# Minibinder variants against a bacterial dehydrogenase

The target was a bacterial dehydrogenase, or possibly one domain of it.

Target sequence: MGNSWAVITGSSRGLGAHLANAFWSAGWNIALVARNQDDLLGVCKNLPERPNQKATIFPCDLAQPVEVSLLVEKIKDQLPRLDALINNAAIHGPIGPLVENDLTLWNKAIQVNLMSPVALCHGLLDFIGESGSGTIINLSGGGATGPRANFTAYASAKAALVRFSETLAQEVESRQIRVNCVAPGAMKTSLLEEVVVSGKSVAGPREFEIAENVFAQGGASMNKVADLVLFLASDASLGITGKLVSAVWDKWQEWPKHIEQLAASDTYTLRRISGRDRGMEWGDV

Starting binder: MFNYILNPFKPEQYPEVMKQIKELMKEAEEAGDEESKKELETLKEFRVLVKKRAKRKGVNLDNI

Predicted complex (target, then binder):
């Protein structure tokens, strides 16, 4: 994939900057999206020189719909092709009981975490399809598949993003575009630092303790997440689409041996757990 | 209010997109606050790129 292009959102720090380095080291051209231009330039300066690769930046506030529309046009105008769209940017929105949340900030989390990936997919889908083997990878997060008290905005946005990804994957499979979600695990990032800063009473004791333990003892591996995202962006994962893949818990490197079984099932997807899934005969017909 | 503007991908969509841009620019000019001034600058740049693509696709926007 020496001349492939990836767009990576939230790429000025944390996991996004790590993904930028991983794609660069793997031979990709990269387009980096985040709010702060100087931070994006810093990421580019830290990339090892590779004379046959290009890195470019797109400063953009993903909370602003018109800026997202402009970003789509800039990408189509400036990039010769687009092979992978990595929607990694995220914010928590308000942390704490819903009744105490500022709904403007709650809605901003929906805008950044859900609507900006939707808008980027909408505007870039045909451009990605021109590559003949395009991929979209959406980063999910804690609360997407199970409840996470005090994080209703974040969890709702991430759950919606998973369902959106599964739905889009069905729509575009015939166009040879694959759409998958990645659950990266808890990591030492500024996003997780917000949980510690918000405090035990606001985030709740469970989420606060998890965050403190990650900072004290280490969290999920960014290298494992990068390996998974690169795998999902590559031909090694042909046939894998519409899935939510755990970087930590899933043996995704074995999945190419089982493509027919994966494609034929709803494994690794968002679904309702019923009584019969738990041996409770009284609740189902 | 979050306003989404369609990124046009078919020739027949360009006139409506330009109308939406014009309407949002007018609203931003009338509001006049700092957030609206930033949005106006963004809309101006978006309009430029949409017009550039329209011309490349043979769409005439002179009357919009």
């Amino acid at each position: 994939m020496g001349n492939s292009w990836a767009v990576i959102t939230g790429s000025s720090r944390g996991l996004g900057a790590h993904l930028a380095n991983a794609f660069w080291s793997a031979g990709w051209n990269i387009a980096l999206v985040a709010r702060n231009q100087d931070d994006l330039l810093g990421v580019c300066k830290n990339l090892p020189e590779r004379p046959n690769q290009k890195a470019t930046i797109f400063p953009c506030d993903l909370a602003q719909p018109v800026e997202v529309s402009l970003l789509v046009e800039k990408i189509k105008d400036q990039l010769p092709r687009l092979d992978a769209l990595i929607n990694n940017a995220a914010i928590h929105g308000p942390i704490g009981p819903l009744v105490e949340n500022d709904l403007t900030l709650w809605n901003k989390a929906i805008q950044v975490n859900l609507m900006s990936p939707v808008a980027l997919c909408h505007g870039l889908l045909d451009f990605i399809g021109e590559s003949g083997s395009g991929t979209i990878i959406n980063l999910s997060g804690g609360g997407a598949t199970g409840p996470r008290a005090n994080f209703t905005a974040y969890a709702s946005a991430k759950a919606a993003l998973v369902r959106f990804s599964e739905t889009l994957a069905q729509e575009v499979e015939s166009r040879q575009i694959r759409v998958n979600c990645v659950a990266p695990g808890a990591m030492k990032t500024s996003l997780l630092e917000e949980v510690v800063v918000s405090g035990k009473s606001v985030a709740g004791p469970r989420e606060f303790e998890i965050a403190e333990n990650v900072f004290a003892q280490g969290g999920a591996s960014m290298n494992k997440v990068a390996d998974l995202v690169l795998f999902l962006a590559s031909d090694a994962s042909l046939g894998i689409t519409g899935k939510l893949v755990s970087a930590v818990w899933d043996k995704w490197q074995e999945w190419p041996k089982h493509i027919e079984q994966l494609a034929a099932s709803d494994t690794y997807t968002l679904r309702r757990i019923s009584g019969r899934d738990r041996g409770m005969e009284w609740g189902d017909v | 209010m979050f306003n989404y503007i369609l990124n046009p991908f078919k020739p027949e969509q360009y006139p409506e997109v330009m109308k939406q841009i014009k309407e949002l620019m007018k609203e931003a000019e009338e509001a006049g606050d700092e957030e609206s001034k930033k949005e106006l600058e963004t809309l101006k740049e978006f309009r430029v790129l949409v017009k550039k693509r329209a011309k490349r696709k043979g769409v005439n926007l002179d009357n919009i």

All structures and binding outcomes described here were predicted by computation, and none was measured in an experiment.

## Helix 2 and the N-terminal loop

The first variant, E45M+L49K, altered the binder's second helix. Glu45 had rested against the target's Leu70 and formed a salt bridge with its Lys74, while Leu49 lay across the target's Glu73 and Lys74. The predicted effect was strongly negative, and the binder could not be placed reliably on the target. Removing an acid and adding a base beside Lys74 may have turned attraction into repulsion, although neither change was tested alone.

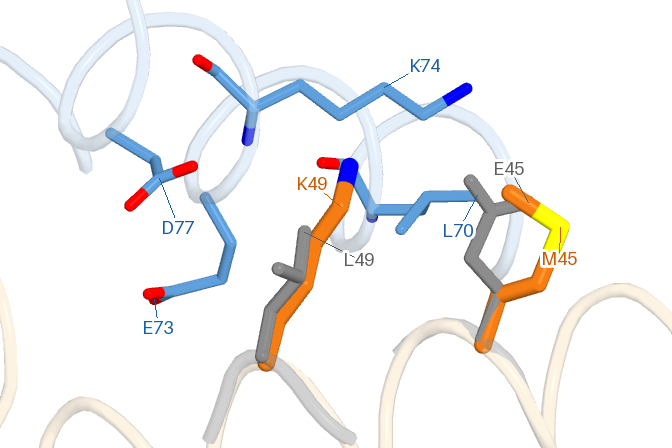
E45M+L49K laid onto the earlier design's pose, with old side chains in gray, new ones in orange, and the target's Leu70, Glu73, Lys74 and Asp77 in blue. Each close-up shows one of several predicted models, with close polar atoms joined by dashes; the text follows the consensus of the predictions, so the two can differ.

L43Y replaced a helix 2 leucine that touched the target's Val66. This change had a large negative predicted effect. No dependable bound arrangement emerged, perhaps because the bulkier ring and polar hydroxyl of tyrosine did not fit a space suited to leucine.

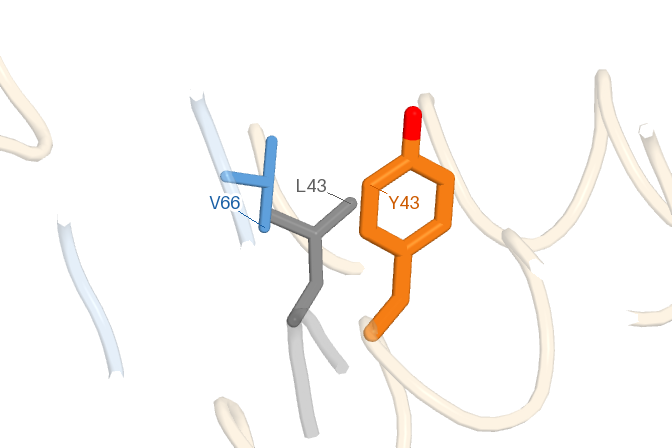
L43Y beside the target's Val66.

In the binder's N-terminal loop, Y4E replaced a tyrosine that nestled among the target's Pro65, Gln111, Met115 and Ala119 and hydrogen-bonded to Gln111. The predicted effect was sharply negative, so the starting design remained the current lead. The binder's position became uncertain. Glutamate probably could not cover this largely nonpolar patch as a ring did, and its charge would be costly to bury there.

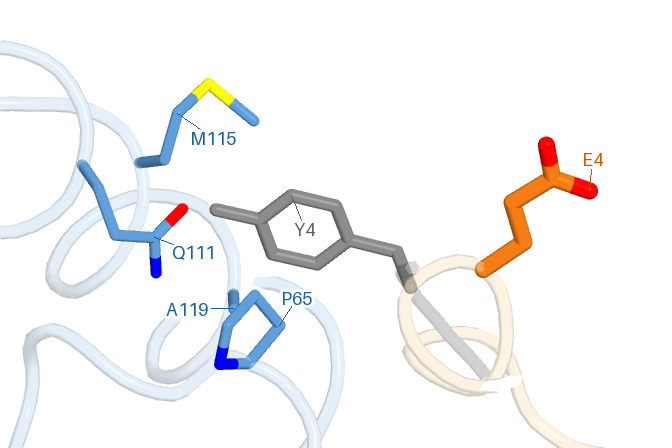
Y4E with the target's Pro65, Gln111, Met115 and Ala119.

## Helix 2 opposite the target's charged patch

R53H changed a helix 2 arginine that formed a salt bridge with the target's Glu73 and lay against its similarly charged Lys76. The predicted effect was positive, and the variant became the current lead. His53 made both packing contacts and hydrogen bonds with the target's Glu73 and Asp77, and no longer touched Lys76. A shorter, mostly neutral side chain plausibly engaged the acids while avoiding repulsion from the lysine.

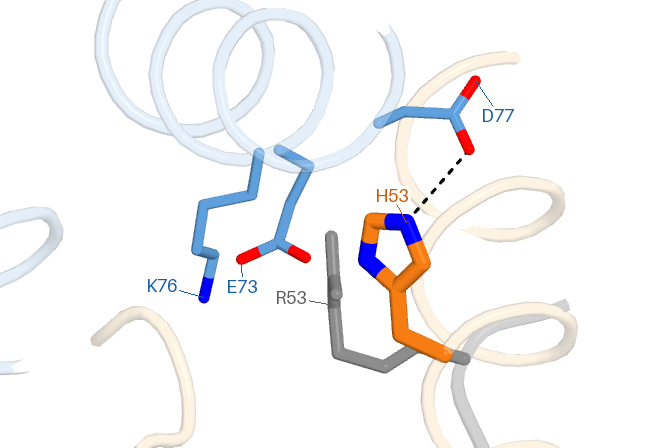
R53H with the target's Glu73, Lys76 and Asp77.

With His53 in place, L49H put another histidine one helical turn away, where leucine had contacted the target's Glu73 and Lys74. Here the predicted effect was strongly negative, and Leu49 was kept. His49 reached the target's Leu70, Glu73, Lys74 and Asp77, but the binder's His53 lost its hydrogen bond to Asp77, and its Leu6 lost contact with the target's His122. The new ring may have disturbed the seating of the binder, so touching more residues locally did not mean a better interface.

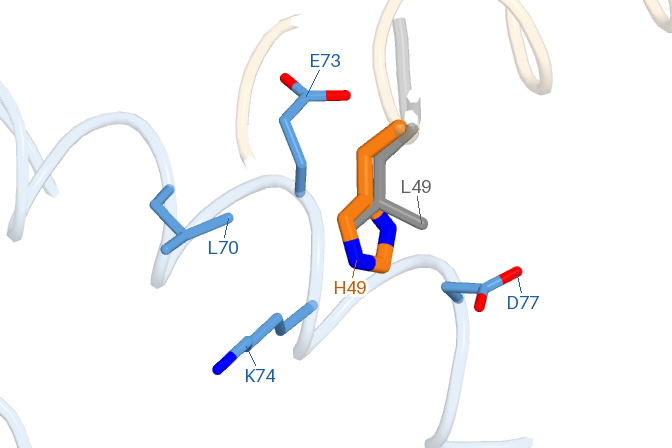
L49H with the target's Leu70, Glu73, Lys74 and Asp77.

## Around the target's Met115 and Ser69

F2I+N3Y changed neighboring residues in the binder's loop. Phe2 had leaned on the target's Met115, whereas Asn3 had no consistent partner on the target. The pair's predicted effect was negative by a wide margin, and it was dropped. There was no trustworthy model of the complex, and this variant alone could not show which change was responsible.

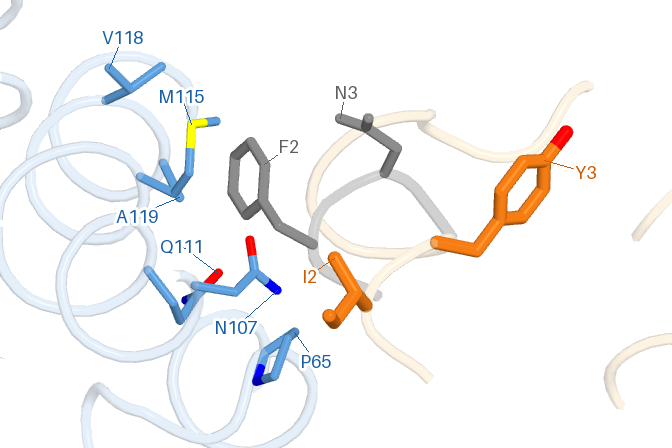
F2I+N3Y with the target's Pro65, Asn107, Gln111, Met115, Val118 and Ala119.

F2I was then made by itself, replacing the ring next to the target's Met115 while leaving the binder's Asn3 intact. The predicted effect was again strongly negative. The binder had no well-defined placement, so F2I was enough to cause such a loss without N3Y. Isoleucine is hydrophobic, but its short, branched shape probably could not substitute for the reach and flat face of phenylalanine.

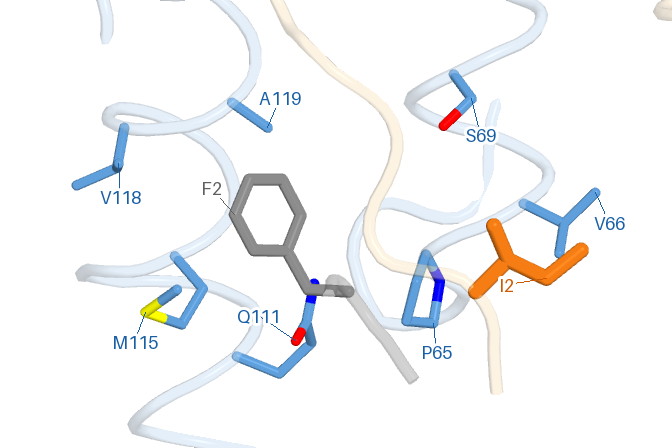
F2I laid onto the earlier design's pose, with target residues including Pro65, Gln111 and Met115.

On helix 2, F46N replaced a phenylalanine that covered the target's Ser69, Leu70 and Glu73. A large negative predicted effect followed, and the current lead stood. The complex could not be modelled with confidence. Small, polar asparagine likely failed to supply the nonpolar surface needed where the binder and target helices met.

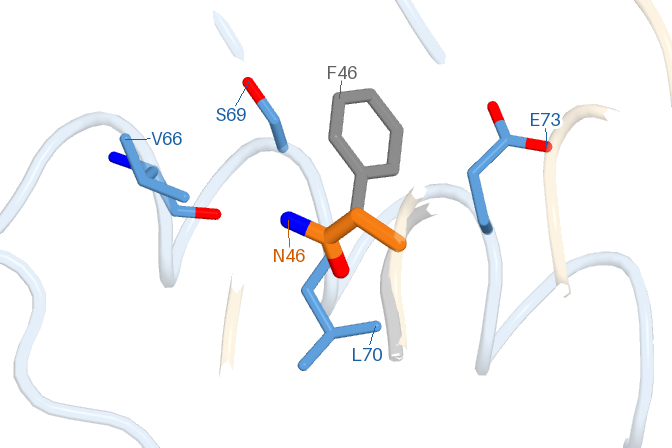
F46N laid onto the earlier design's pose, with the target's Val66, Ser69, Leu70 and Glu73.

N7M altered a binder loop asparagine that touched the target's Ser69 and Val72, with hydrogen bonds to the Ser69 backbone and to Glu73. Its predicted effect was heavily negative, and Asn7 stayed. Met7 merely rested against Glu73. Methionine cannot donate hydrogen bonds as an amide does, and those bonds had probably fastened the loop to the target helix.

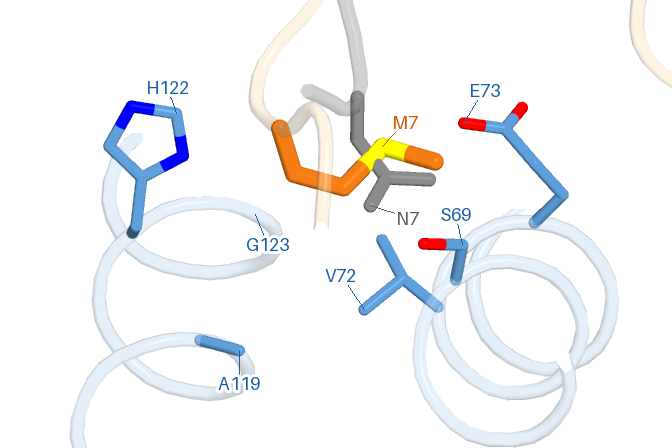
N7M with target residues including Ser69, Val72 and Glu73.

L24R+F46L combined changes in both binder helices. Leu24, in helix 1, had made no lasting contact with the target, while Phe46 lay over the target's Ser69, Leu70 and Glu73. Together they had a positive predicted effect, and both joined R53H in the current lead. Leu46 kept the same partners, Arg24 only grazed the target's Val66, and the binder's Val50 regained a contact with Glu73 seen in the starting design. Leucine may have preserved nonpolar packing while letting the helix settle more comfortably, but the benefit could not be assigned to either change alone.

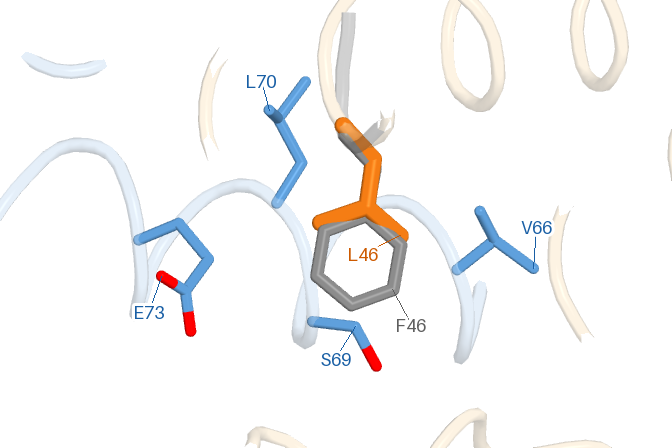
F46L with the target's Val66, Ser69, Leu70 and Glu73.

## The flanks of the binder's loop

F9H replaced a loop phenylalanine that only brushed the target's Asp126. The predicted effect was positive, and His9 was carried forward in the current lead. It settled against the target's His122, Gly123 and Asp126, forming hydrogen bonds to the His122 backbone and to Asp126. This polar spot apparently suited a ring with hydrogen-bonding nitrogens better than a purely hydrocarbon one.

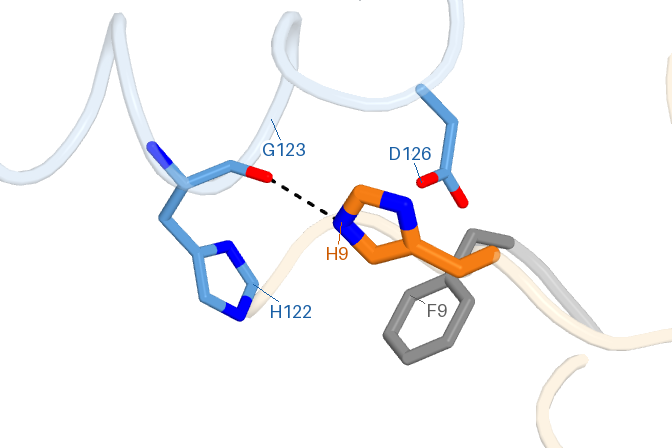
F9H with the target's His122, Gly123 and Asp126.

F2N revisited the binder's Phe2, which in the current lead contacted the target's Ile110, Gln111 and Met115. The change was strongly negative in its predicted effect and was not kept. The binder shifted, leaving Asn2 in only glancing contact with the target's Pro65, Val66 and Ser69. The binder's Tyr4 moved onto Val66 and Ser69, gaining a backbone hydrogen bond to the latter but losing its packing with the target's Pro65 and Val68 and its hydrogen bond to Gln111. Taken with F2I, this suggested that the Phe2 ring helped hold the loop in register.

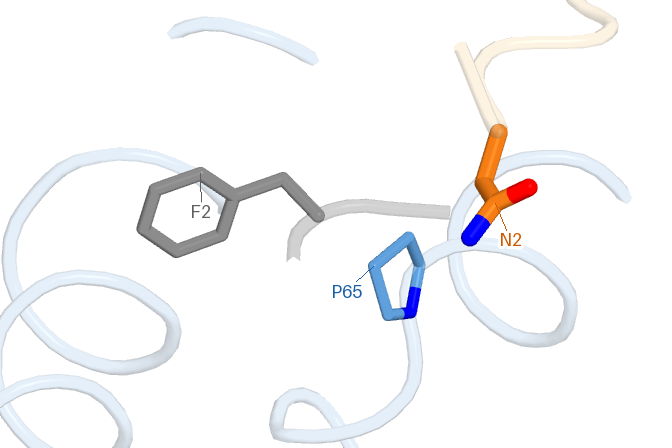
F2N near the target's Pro65, with the old binder laid onto the new pose.

## The binder's Thr42 and loop residues

T42S removed a methyl group from a helix 2 threonine that sat against the target's Val66, Glu67 and Leu70. The predicted effect was roughly neutral, and the current lead retained Thr42. Serine only skimmed the same residues, which suggested that the methyl group's packing contributed little.

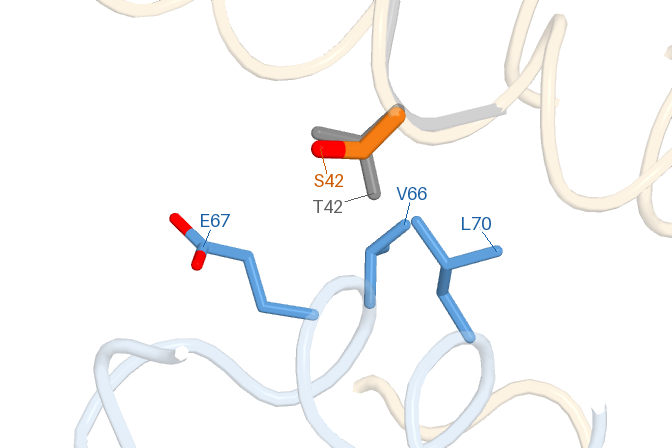
T42S with the target's Val66, Glu67 and Leu70.

P8V+T42R changed that same threonine along with a binder loop proline that lightly touched the target's Glu73 and Lys76. The predicted effect proved strongly negative, and neither change was adopted. No reliable bound structure was available to explain why. Arginine might have crowded the helix contact, or losing proline might have loosened the loop.

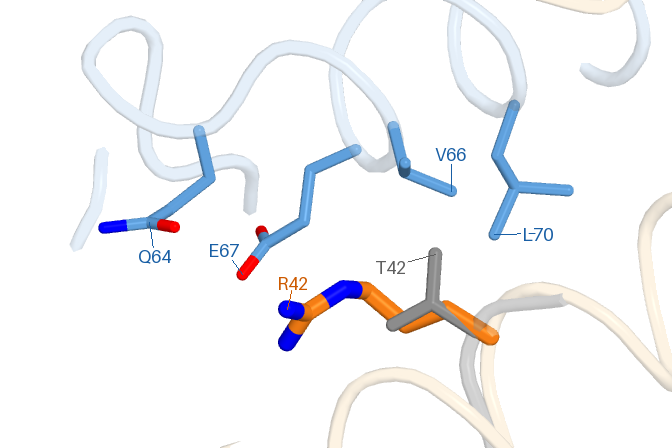
T42R laid onto the earlier design's pose, with the target's Gln64, Val66, Glu67 and Leu70.

Y4Q+T42L also paired a loop change with a helix change. Tyr4 had contacted the target's Pro65, Val68, Gln111, Met115 and Ala119, with a hydrogen bond to Gln111, while Thr42 met the target's Val66, Glu67 and Leu70. The predicted effect was negative, leaving the current lead in place. Gln4 found no stable partner, and Leu42 kept Val66 and Glu67 but not Leu70. Loss of the tyrosine ring was a likely cause, consistent with Y4E, although the contribution of T42L was not isolated.

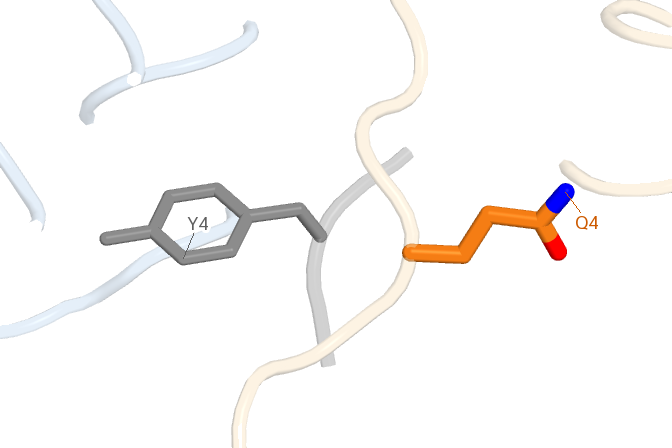
Y4Q with the old binder laid onto the new pose and no target residue near enough to be drawn.

## The whole interface

The best design overall carried F9H+L24R+F46L+R53H. Relative to the start, the combined predicted effect was strongly positive, and the interface was modelled with confidence.

Best binder: MFNYILNPHKPEQYPEVMKQIKERMKEAEEAGDEESKKELETLKELRVLVKKHAKRKGVNLDNI

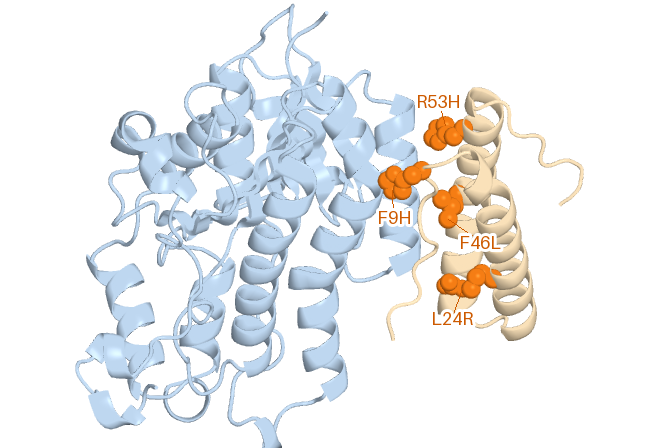
The whole final complex, with the target in pale blue, the binder in pale orange, and side chains that differ from the start as orange spheres.

## What the predictions favored

In the binder's loop, the predictions favored aromatic side chains at positions 2 and 4, against the largely nonpolar patch around the target's Met115. Further along, they favored hydrogen-bonding groups: Asn7 for the target's Ser69 backbone and Glu73, and His9 for its His122 backbone and Asp126. The binder's Ile5 added a backbone hydrogen bond to Ser69, and its Leu6 lay against His122.

On helix 2, the preferred design placed leucines at 43, 46 and 49, along the target helix bearing Val66, Leu70 and Glu73. Position 42 accepted threonine or serine about equally. The target's charged residues were met by polar binder side chains, with Glu45 pairing with Lys74, Lys52 and Arg56 pairing with Asp77, and His53 bridging Glu73 and Asp77.

The predictions argued against removing the rings at binder positions 2 and 4, giving up the Asn7 hydrogen bonds, or introducing tyrosine at 43, asparagine at 46 or histidine at 49. More tentatively, they also favored keeping positive charge away from the target's Lys74 and Lys76.